# Mutating a minibinder against a bacterial amidase

The target is a bacterial N-acetylmuramoyl-L-alanine amidase.

Target sequence: MIPKRETTERVVVHFTGNGEEDMDSIRAEHEARGLPEVGFHFFIDAEGKLFMGRHQSRVGAHHPEFDAISIGVCVIGDRFFLNEEQELAMILLMDKLRADYPQAEKVNYVYRQPTG

Starting binder: MRRYIARLRRIVSLGTLSDEVKREVIKRAEALFSKAKDERERREIYADLLFARIEARNDESLLEAIDKLAQ

Predicted structure:
């Protein structure tokens, strides 16, 4: 159903910015919008735990410009106020993704917009 | 500054960076923190160093990213 990506050229890391969103609210938002499953491939929650979302081989629904060529990571937190557990989770995940997708040379960091 | 350096040592110890590069990263980080005027600037410097580590592919790419922070 959801197509596979033909290339993975970047990772897009999205921060929720405030503490109002969590994985459950984001999944519910995406389901309510008619997405077949959550649009992010990975989540790092407020405690630094890593969760899978959409299978990493599939086209995401997290960034209108880069969905077809990127891995989407959603971090429940603020870019400037990550705790040590989140930092470790990000490093380990990004090292893994770099090994899995050596063509993904670019990383974007964005704050998540509530509608997308 | 000591808290941020301790955290930085922890995150650069992950992966396969050489011991020489780890020490050089700490040295360059200390120089950046020495110029910080307040806690906000220290936090921003730390975040920049964290993301340089996250984006690093190897020893050379990490050092290049940190050099850009100093400019």
């Amino acid at each position: 159903m959801i197509p596979k990506r033909e290339t993975t050229e970047r990772v897009v890391v999205h921060f929720t910015g405030n503490g109002e969103e969590d994985m459950d609210s984001i999944r519910a938002e995406h389901e309510a919008r008619g997405l077949p499953e959550v649009g992010f491939h990975f989540f790092i929650d407020a405690e630094g735990k890593l969760f899978m979302g959409r299978h990493q081989s599939r086209v995401g629904a997290h960034h209108p410009e880069f969905d077809a060529i990127s891995i989407g990571v959603c971090v429940i937190g603020d870019r400037f106020f990550l705790n040590e557990e989140q930092e470790l989770a990000m490093i380990l995940l990004m090292d893994k993704l770099r090994a899995d997708y050596p063509q993904a040379e670019k990383v974007n960091y964005v704050y998540r917009q509530p509608t997308g | 500054m000591r808290r941020y350096i301790a955290r930085l040592r922890r995150i650069v110890s992950l992966g396969t960076l050489s011991d020489e590069v780890k020490r050089e990263v700490i040295k360059r980080a200390e120089a950046l923190f020495s110029k910080a005027k307040d806690e906000r600037e220290r936090r921003e410097i730390y975040a920049d160093l964290l993301f340089a580590r996250i984006e690093a592919r190897n020893d050379e790419s990490l050092l290049e990213a940190i050099d850009k922070l100093a400019q």

Nothing here was measured: all structures and effects on binding are a model's predictions.

## 1. L14Y/E44D/R53L/E55R

In the starting binder, the first parent, Leu14 touches target Leu88 and Ile91, and Glu44 has no stable partner. Binder Arg53 meets target Ile91 and Asp95, while binder Glu55 meets target Arg98, Val107 and Tyr109. What does changing all four do?

Prediction: Predicted affinity is much lower, and the mutant cannot be placed reliably. No single mutation can be blamed.

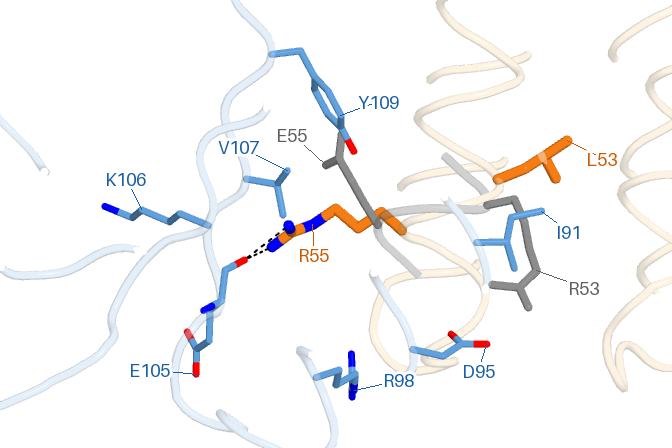
E55R and R53L near target Ile91, Asp95, Arg98 and Tyr109, with old side chains gray, new ones orange and target residues blue. The close-ups each come from a single predicted structure, whose polar contacts are dashed; a bond that most other predictions lack is treated as absent in the text.

## 2. E55A

Binder Glu55, in helix 3, lies against target Val107 and hydrogen-bonds to target Tyr109 and, through its backbone, Arg98. How does alanine compare?

Prediction: E55A is predicted to improve binding and becomes the parent. Ala55 still touches target Val107, and the backbone of binder Phe51 gains a hydrogen bond to target Tyr109, although binder Arg53 loses its salt bridge to target Asp95. A small nonpolar group probably suits this hydrophobic strand better than a carboxylate.

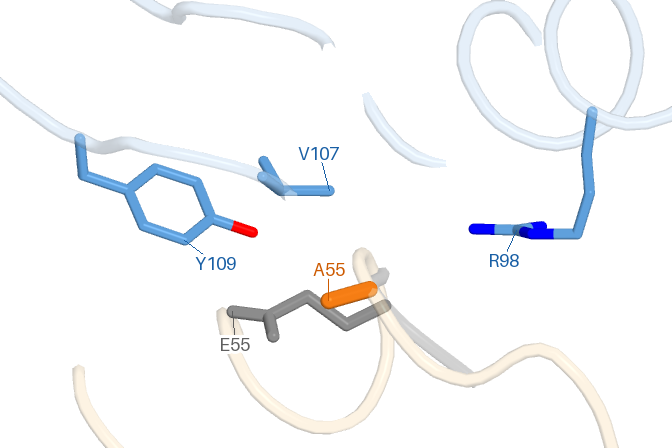
E55A with target Arg98, Val107 and Tyr109.

## 3. Y46F

Binder Tyr46, in helix 3, rests on target Glu87 and hydrogen-bonds to it. Does its hydroxyl matter?

Prediction: Removing it is predicted to be harmful. Phe46 keeps the packing but loses the hydrogen bond, the likely cost, even though binder Arg53 regains its salt bridge.

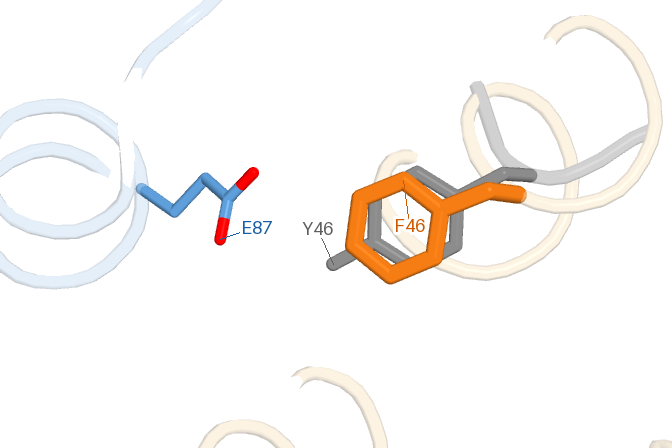
Y46F beside target Glu87.

## 4. F51Y

Binder Phe51, in helix 3, sits among target Phe15, Arg79, Leu82 and Tyr109. What does adding a hydroxyl do?

Prediction: Predicted affinity is about the same, so the parent stays. Tyr51 hydrogen-bonds to the backbone of target Arg79 but loses the Leu82 contact and the bond to Tyr109. Gains and losses may cancel.

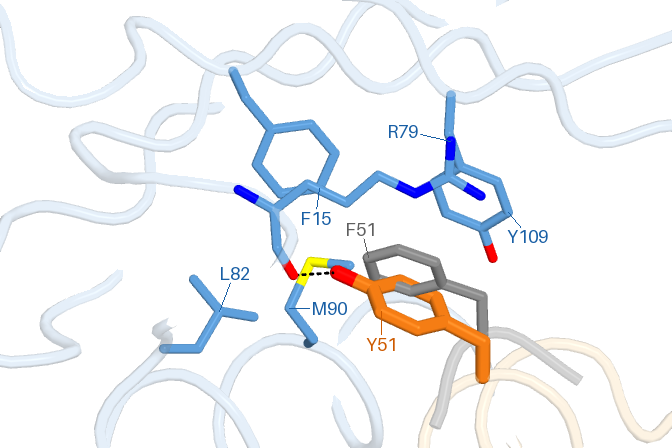
F51Y among target Phe15, Arg79, Leu82, Met90 and Tyr109.

## 5. I54A

Binder Ile54, in helix 3, contacts target Met90 and Met94, and its backbone bonds to target Arg98. What follows from trimming it?

Prediction: Predicted affinity is higher, and this mutant becomes the parent. Ala54 keeps only the backbone bond, but binder Leu50 now reaches target Ile91, binder Phe51 reaches target Met90, and binder Arg53 pairs with target Asp95 again. The branched isoleucine may have kept the helix from settling against the target.

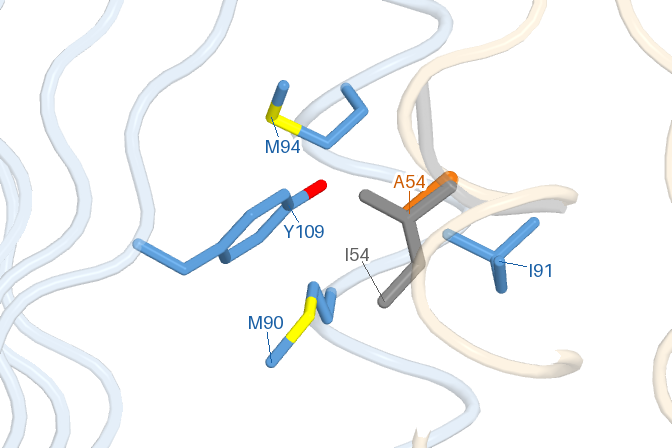
I54A near target Met90, Ile91, Met94 and Tyr109.

## 6. R7E

Binder Arg7, in helix 1, forms a salt bridge with target Glu87 and a hydrogen bond to the backbone of target Leu82. What if its charge is reversed?

Prediction: The reversal is predicted to impair binding severely, and no trustworthy complex emerges. Glutamate cannot donate that hydrogen bond and is probably repelled by target Glu84 and Glu87.

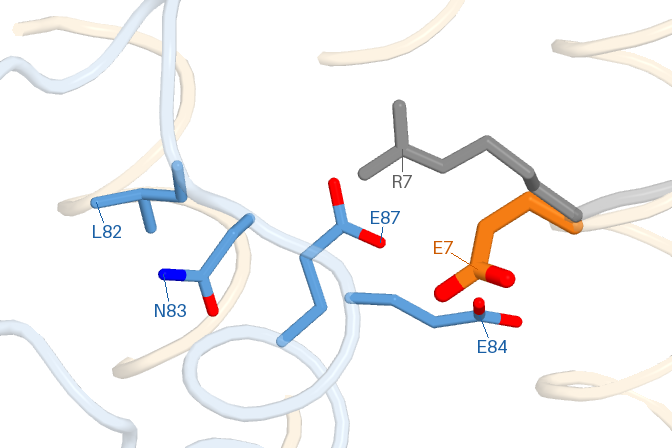
R7E laid onto the parent's pose, near target Leu82, Glu84 and Glu87.

## 7. L14A

Binder Leu14, in helix 1, leans on target Leu88 and Ile91. How does a smaller side chain fare here?

Prediction: Predicted affinity is lower. Ala14 only grazes those residues, which suggests that covering this hydrophobic patch takes a longer side chain.

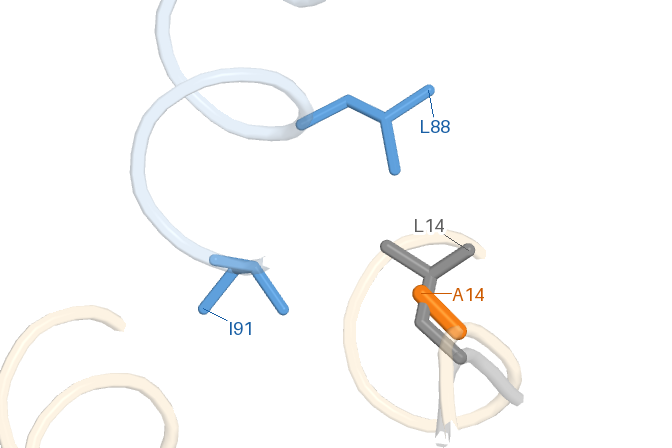
L14A facing target Leu88 and Ile91.

## 8. G15Q

Binder Gly15, in the loop after helix 1, just brushes target Asp95. What does glutamine bring?

Prediction: G15Q is predicted to be very harmful. Gln15 finds no lasting partner, and the contacts do not explain so large an effect. Perhaps the turn needs a backbone shape that glycine adopts most easily.

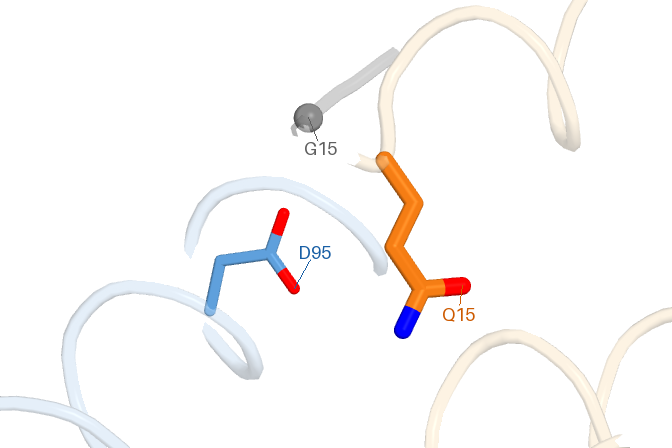
G15Q near target Asp95.

## 9. L14K/A54I/A55G/R57P

Binder Leu14 covers target Leu88 and Ile91, and the backbone of binder Ala54 bonds to target Arg98. Binder Ala55 touches target Val107, and Arg57, in the next binder loop, touches target Arg98 and Glu105. What happens when all four change?

Prediction: Together they are predicted to impair binding greatly. Lys14 loses target Ile91, Gly55 trades target Val107 for backbone hydrogen bonds, and Pro57 makes only faint contact. Ile54 regains target Met90 and Met94, while binder Leu50 and Phe51 lose the packing gained in mutant 5. That fits the idea of isoleucine as a wedge, though the individual effects cannot be separated.

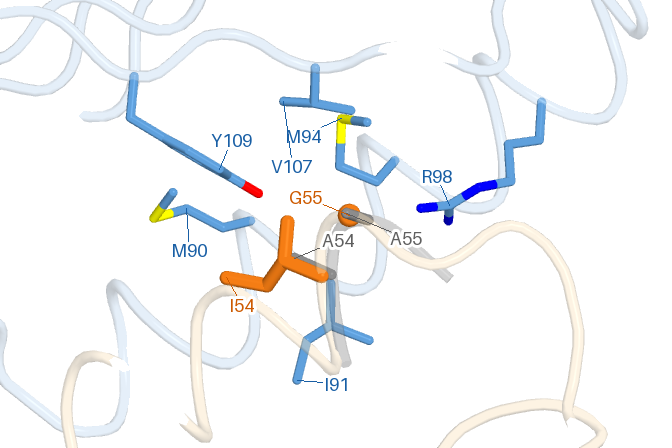
A54I and A55G near target Met90, Met94, Arg98, Val107 and Tyr109.

## 10. F51M

Binder Phe51 now contacts target Phe15, Arg79, Met90 and Tyr109. How does a flexible chain compare with the ring?

Prediction: Methionine is predicted to be helpful and is carried forward. Met51 keeps the same partners and the backbone bond to target Tyr109, which binder Ala55 now also touches. Methionine may mold to this pocket more easily than phenylalanine or tyrosine.

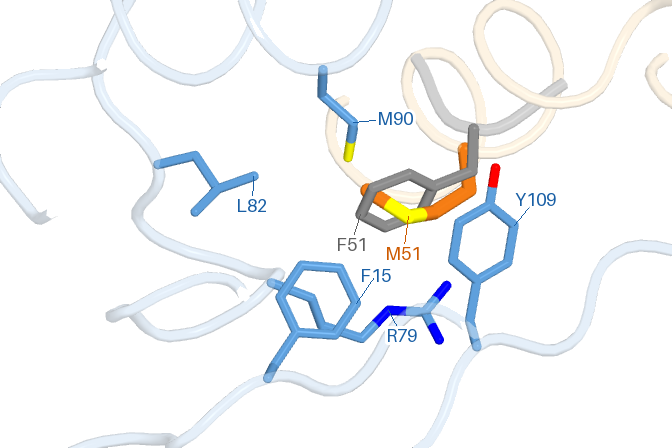
F51M among target Phe15, Arg79, Leu82, Met90 and Tyr109.

## 11. D48N

Binder Asp48, in helix 3, forms a salt bridge with target Arg79. What does neutralizing it do?

Prediction: D48N is predicted to be harmless, but is not kept. Asn48 scarcely reaches target Arg79, while binder Arg43 gains a hydrogen bond to the backbone of target Phe80. The bridge may be worth little, or the new bond may compensate.

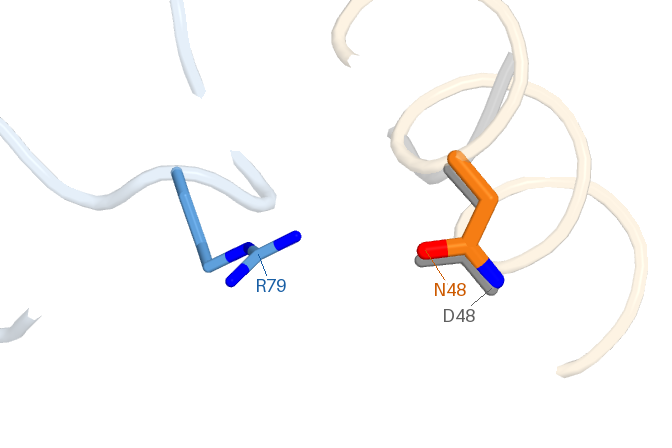
D48N beside target Arg79.

## 12. E64R

Binder Glu64, in helix 4, has no regular contact with the target. Does its charge matter?

Prediction: Predicted affinity is essentially unchanged, and the parent stays. Binder Arg57 gains a hydrogen bond to the backbone of target Pro102, but Arg64 itself seems too distant to contribute.

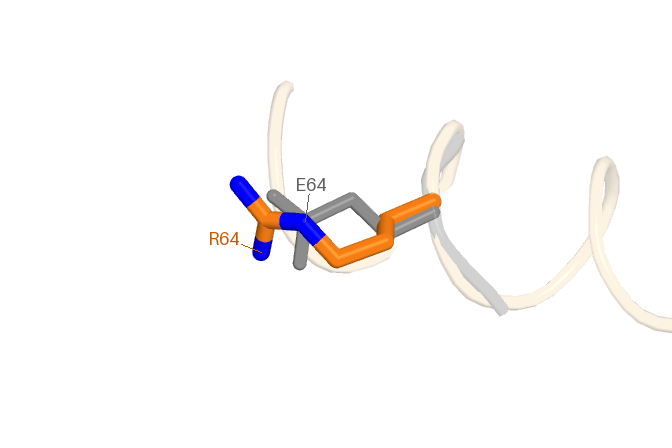
E64R, with no target residue close enough to draw.

## 13. A6R/L17F/Y46F/R57G

Binder Ala6, in helix 1, and Leu17, in a loop, lack stable target partners. Binder Tyr46 bonds to target Glu87, and binder Arg57 rests on target Arg98 and Glu105. What is the combined effect?

Prediction: The set is predicted to improve binding and becomes the parent. Arg6 forms a salt bridge with target Glu84. Phe17 stays unengaged, Phe46 keeps its packing without the hydrogen bond, and Gly57 hardly reaches target Arg98. Extra positive charge beside an acidic patch is a plausible cause, but no mutant isolates it. Y46F fared worse alone, so it may be a passenger.

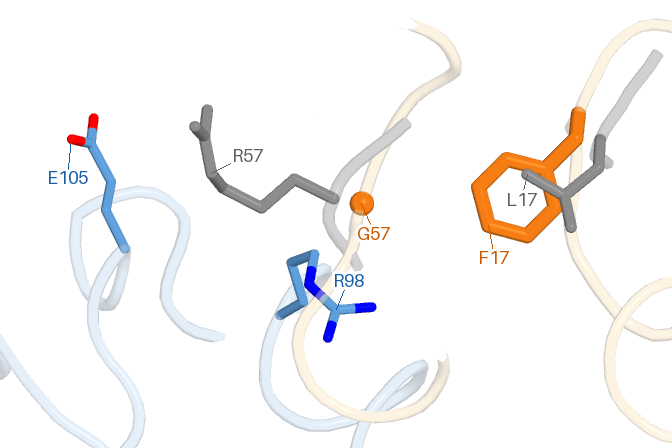
R57G and L17F, with target Arg98 and Glu105.

## 14. L50V

Binder Leu50, in helix 3, spans target Glu87, Met90 and Ile91. What does shortening it do?

Prediction: Valine is predicted to be harmless, though leucine is retained. Val50 touches only target Glu87, so the lost hydrophobic contacts appear dispensable in this parent.

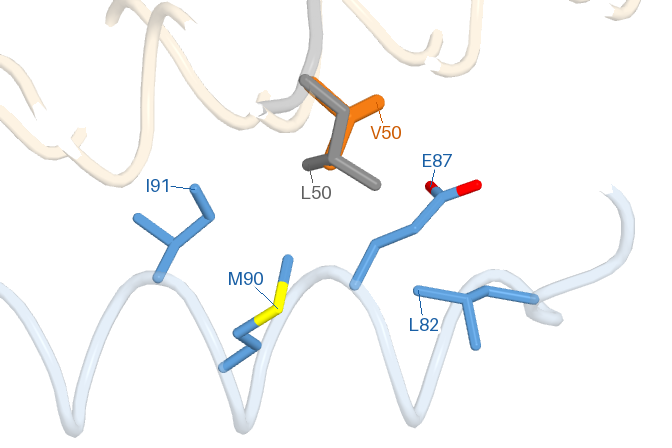
L50V near target Leu82, Glu87, Met90 and Ile91.

## 15. R7P

Binder Arg7 now lies along target Glu84 and pairs with target Glu87. How does proline fare?

Prediction: Predicted affinity is lower. Pro7 only skims both glutamates and may distort helix 1. The loss is milder than with R7E in an earlier parent, perhaps because proline adds no repelling charge.

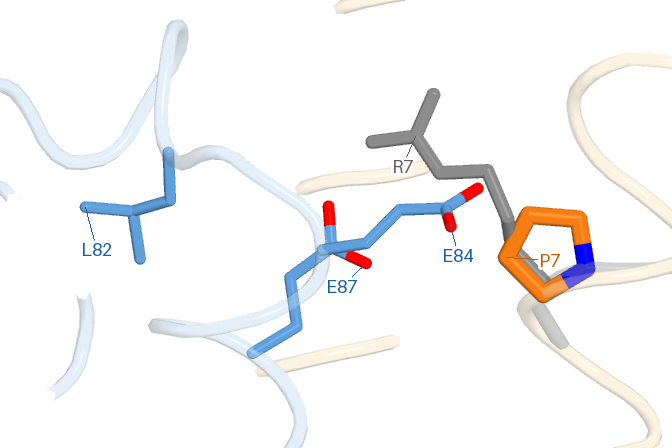
R7P near target Leu82, Glu84 and Glu87.

## 16. R7D/R10V/R43H/A55P

Binder Arg7 and Arg10 pair with target Glu87 and Glu84, respectively. Binder Arg43 rests on target Phe80 and Phe81, and binder Ala55 meets target Arg98 and Val107. What does replacing all four do?

Prediction: The combination is predicted to be very harmful, leaving the binder's placement uncertain. Swapping arginines for aspartate and valine beside the target's glutamates is a likely cause, though the other mutations may contribute.

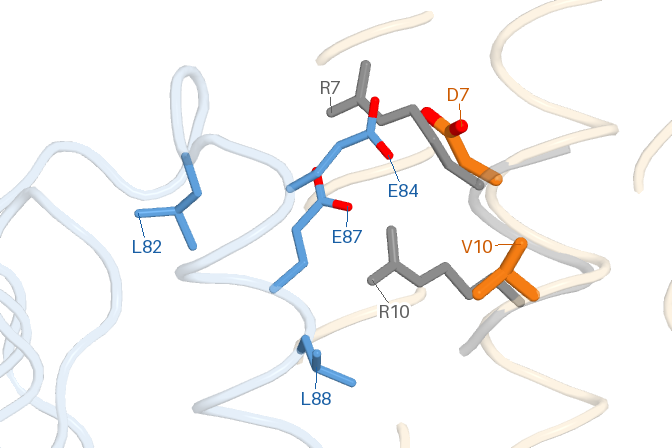
R7D and R10V laid onto the parent's pose, near target Leu82, Glu84, Glu87 and Leu88.

## 17. R53K

Binder Arg53, in helix 3, lies on target Ile91 and pairs with target Asp95, close to the like charge of target Arg98. How does lysine compare?

Prediction: Predicted affinity is much lower. Lys53 keeps the packing but loses the salt bridge, possibly because it is shorter. Mutant 2 improved while losing that same bridge, so the contacts explain this only partly.

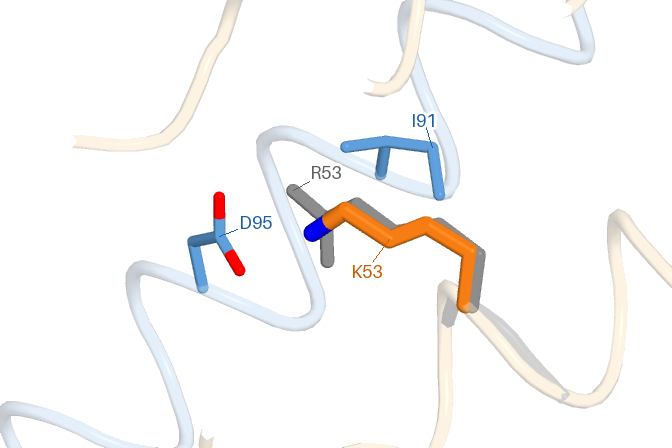
R53K beside target Ile91 and Asp95.

## What this target wants

The best design is mutant 13, which carries A6R/L17F/Y46F/F51M/I54A/E55A/R57G. Its complex is modelled confidently, and its predicted affinity is much higher than the starting binder's.

Final binder: MRRYIRRLRRIVSLGTFSDEVKREVIKRAEALFSKAKDERERREIFADLLMARAAAGNDESLLEAIDKLAQ

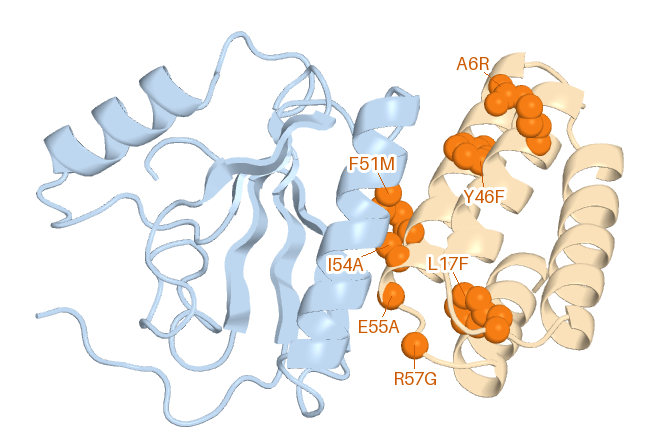
The final complex, with the target pale blue, the binder pale orange and side chains that differ from the start as orange spheres.

On binder helix 1, the predictions favor arginines facing target Glu84 and Glu87: most clearly Arg7, with Arg6 and Arg10 tested only in combinations. Binder Ile11, never varied, and Leu14 supply hydrophobic cover for the patch formed by target Leu88 and Ile91.

On binder helix 3, they favor flexible Met51 between target Phe15, Met90 and Tyr109, Arg53 opposite target Asp95, and small alanines at 54 and 55, whose backbones bond to target Arg98. Binder positions 48, 50 and 64 tolerate the changes tried.

In the binder, the predictions argue against an acid or proline at 7, alanine at 14, glutamine in place of Gly15, lysine at 53, bulk at 54 or 55, and removing the Tyr46 hydroxyl on its own.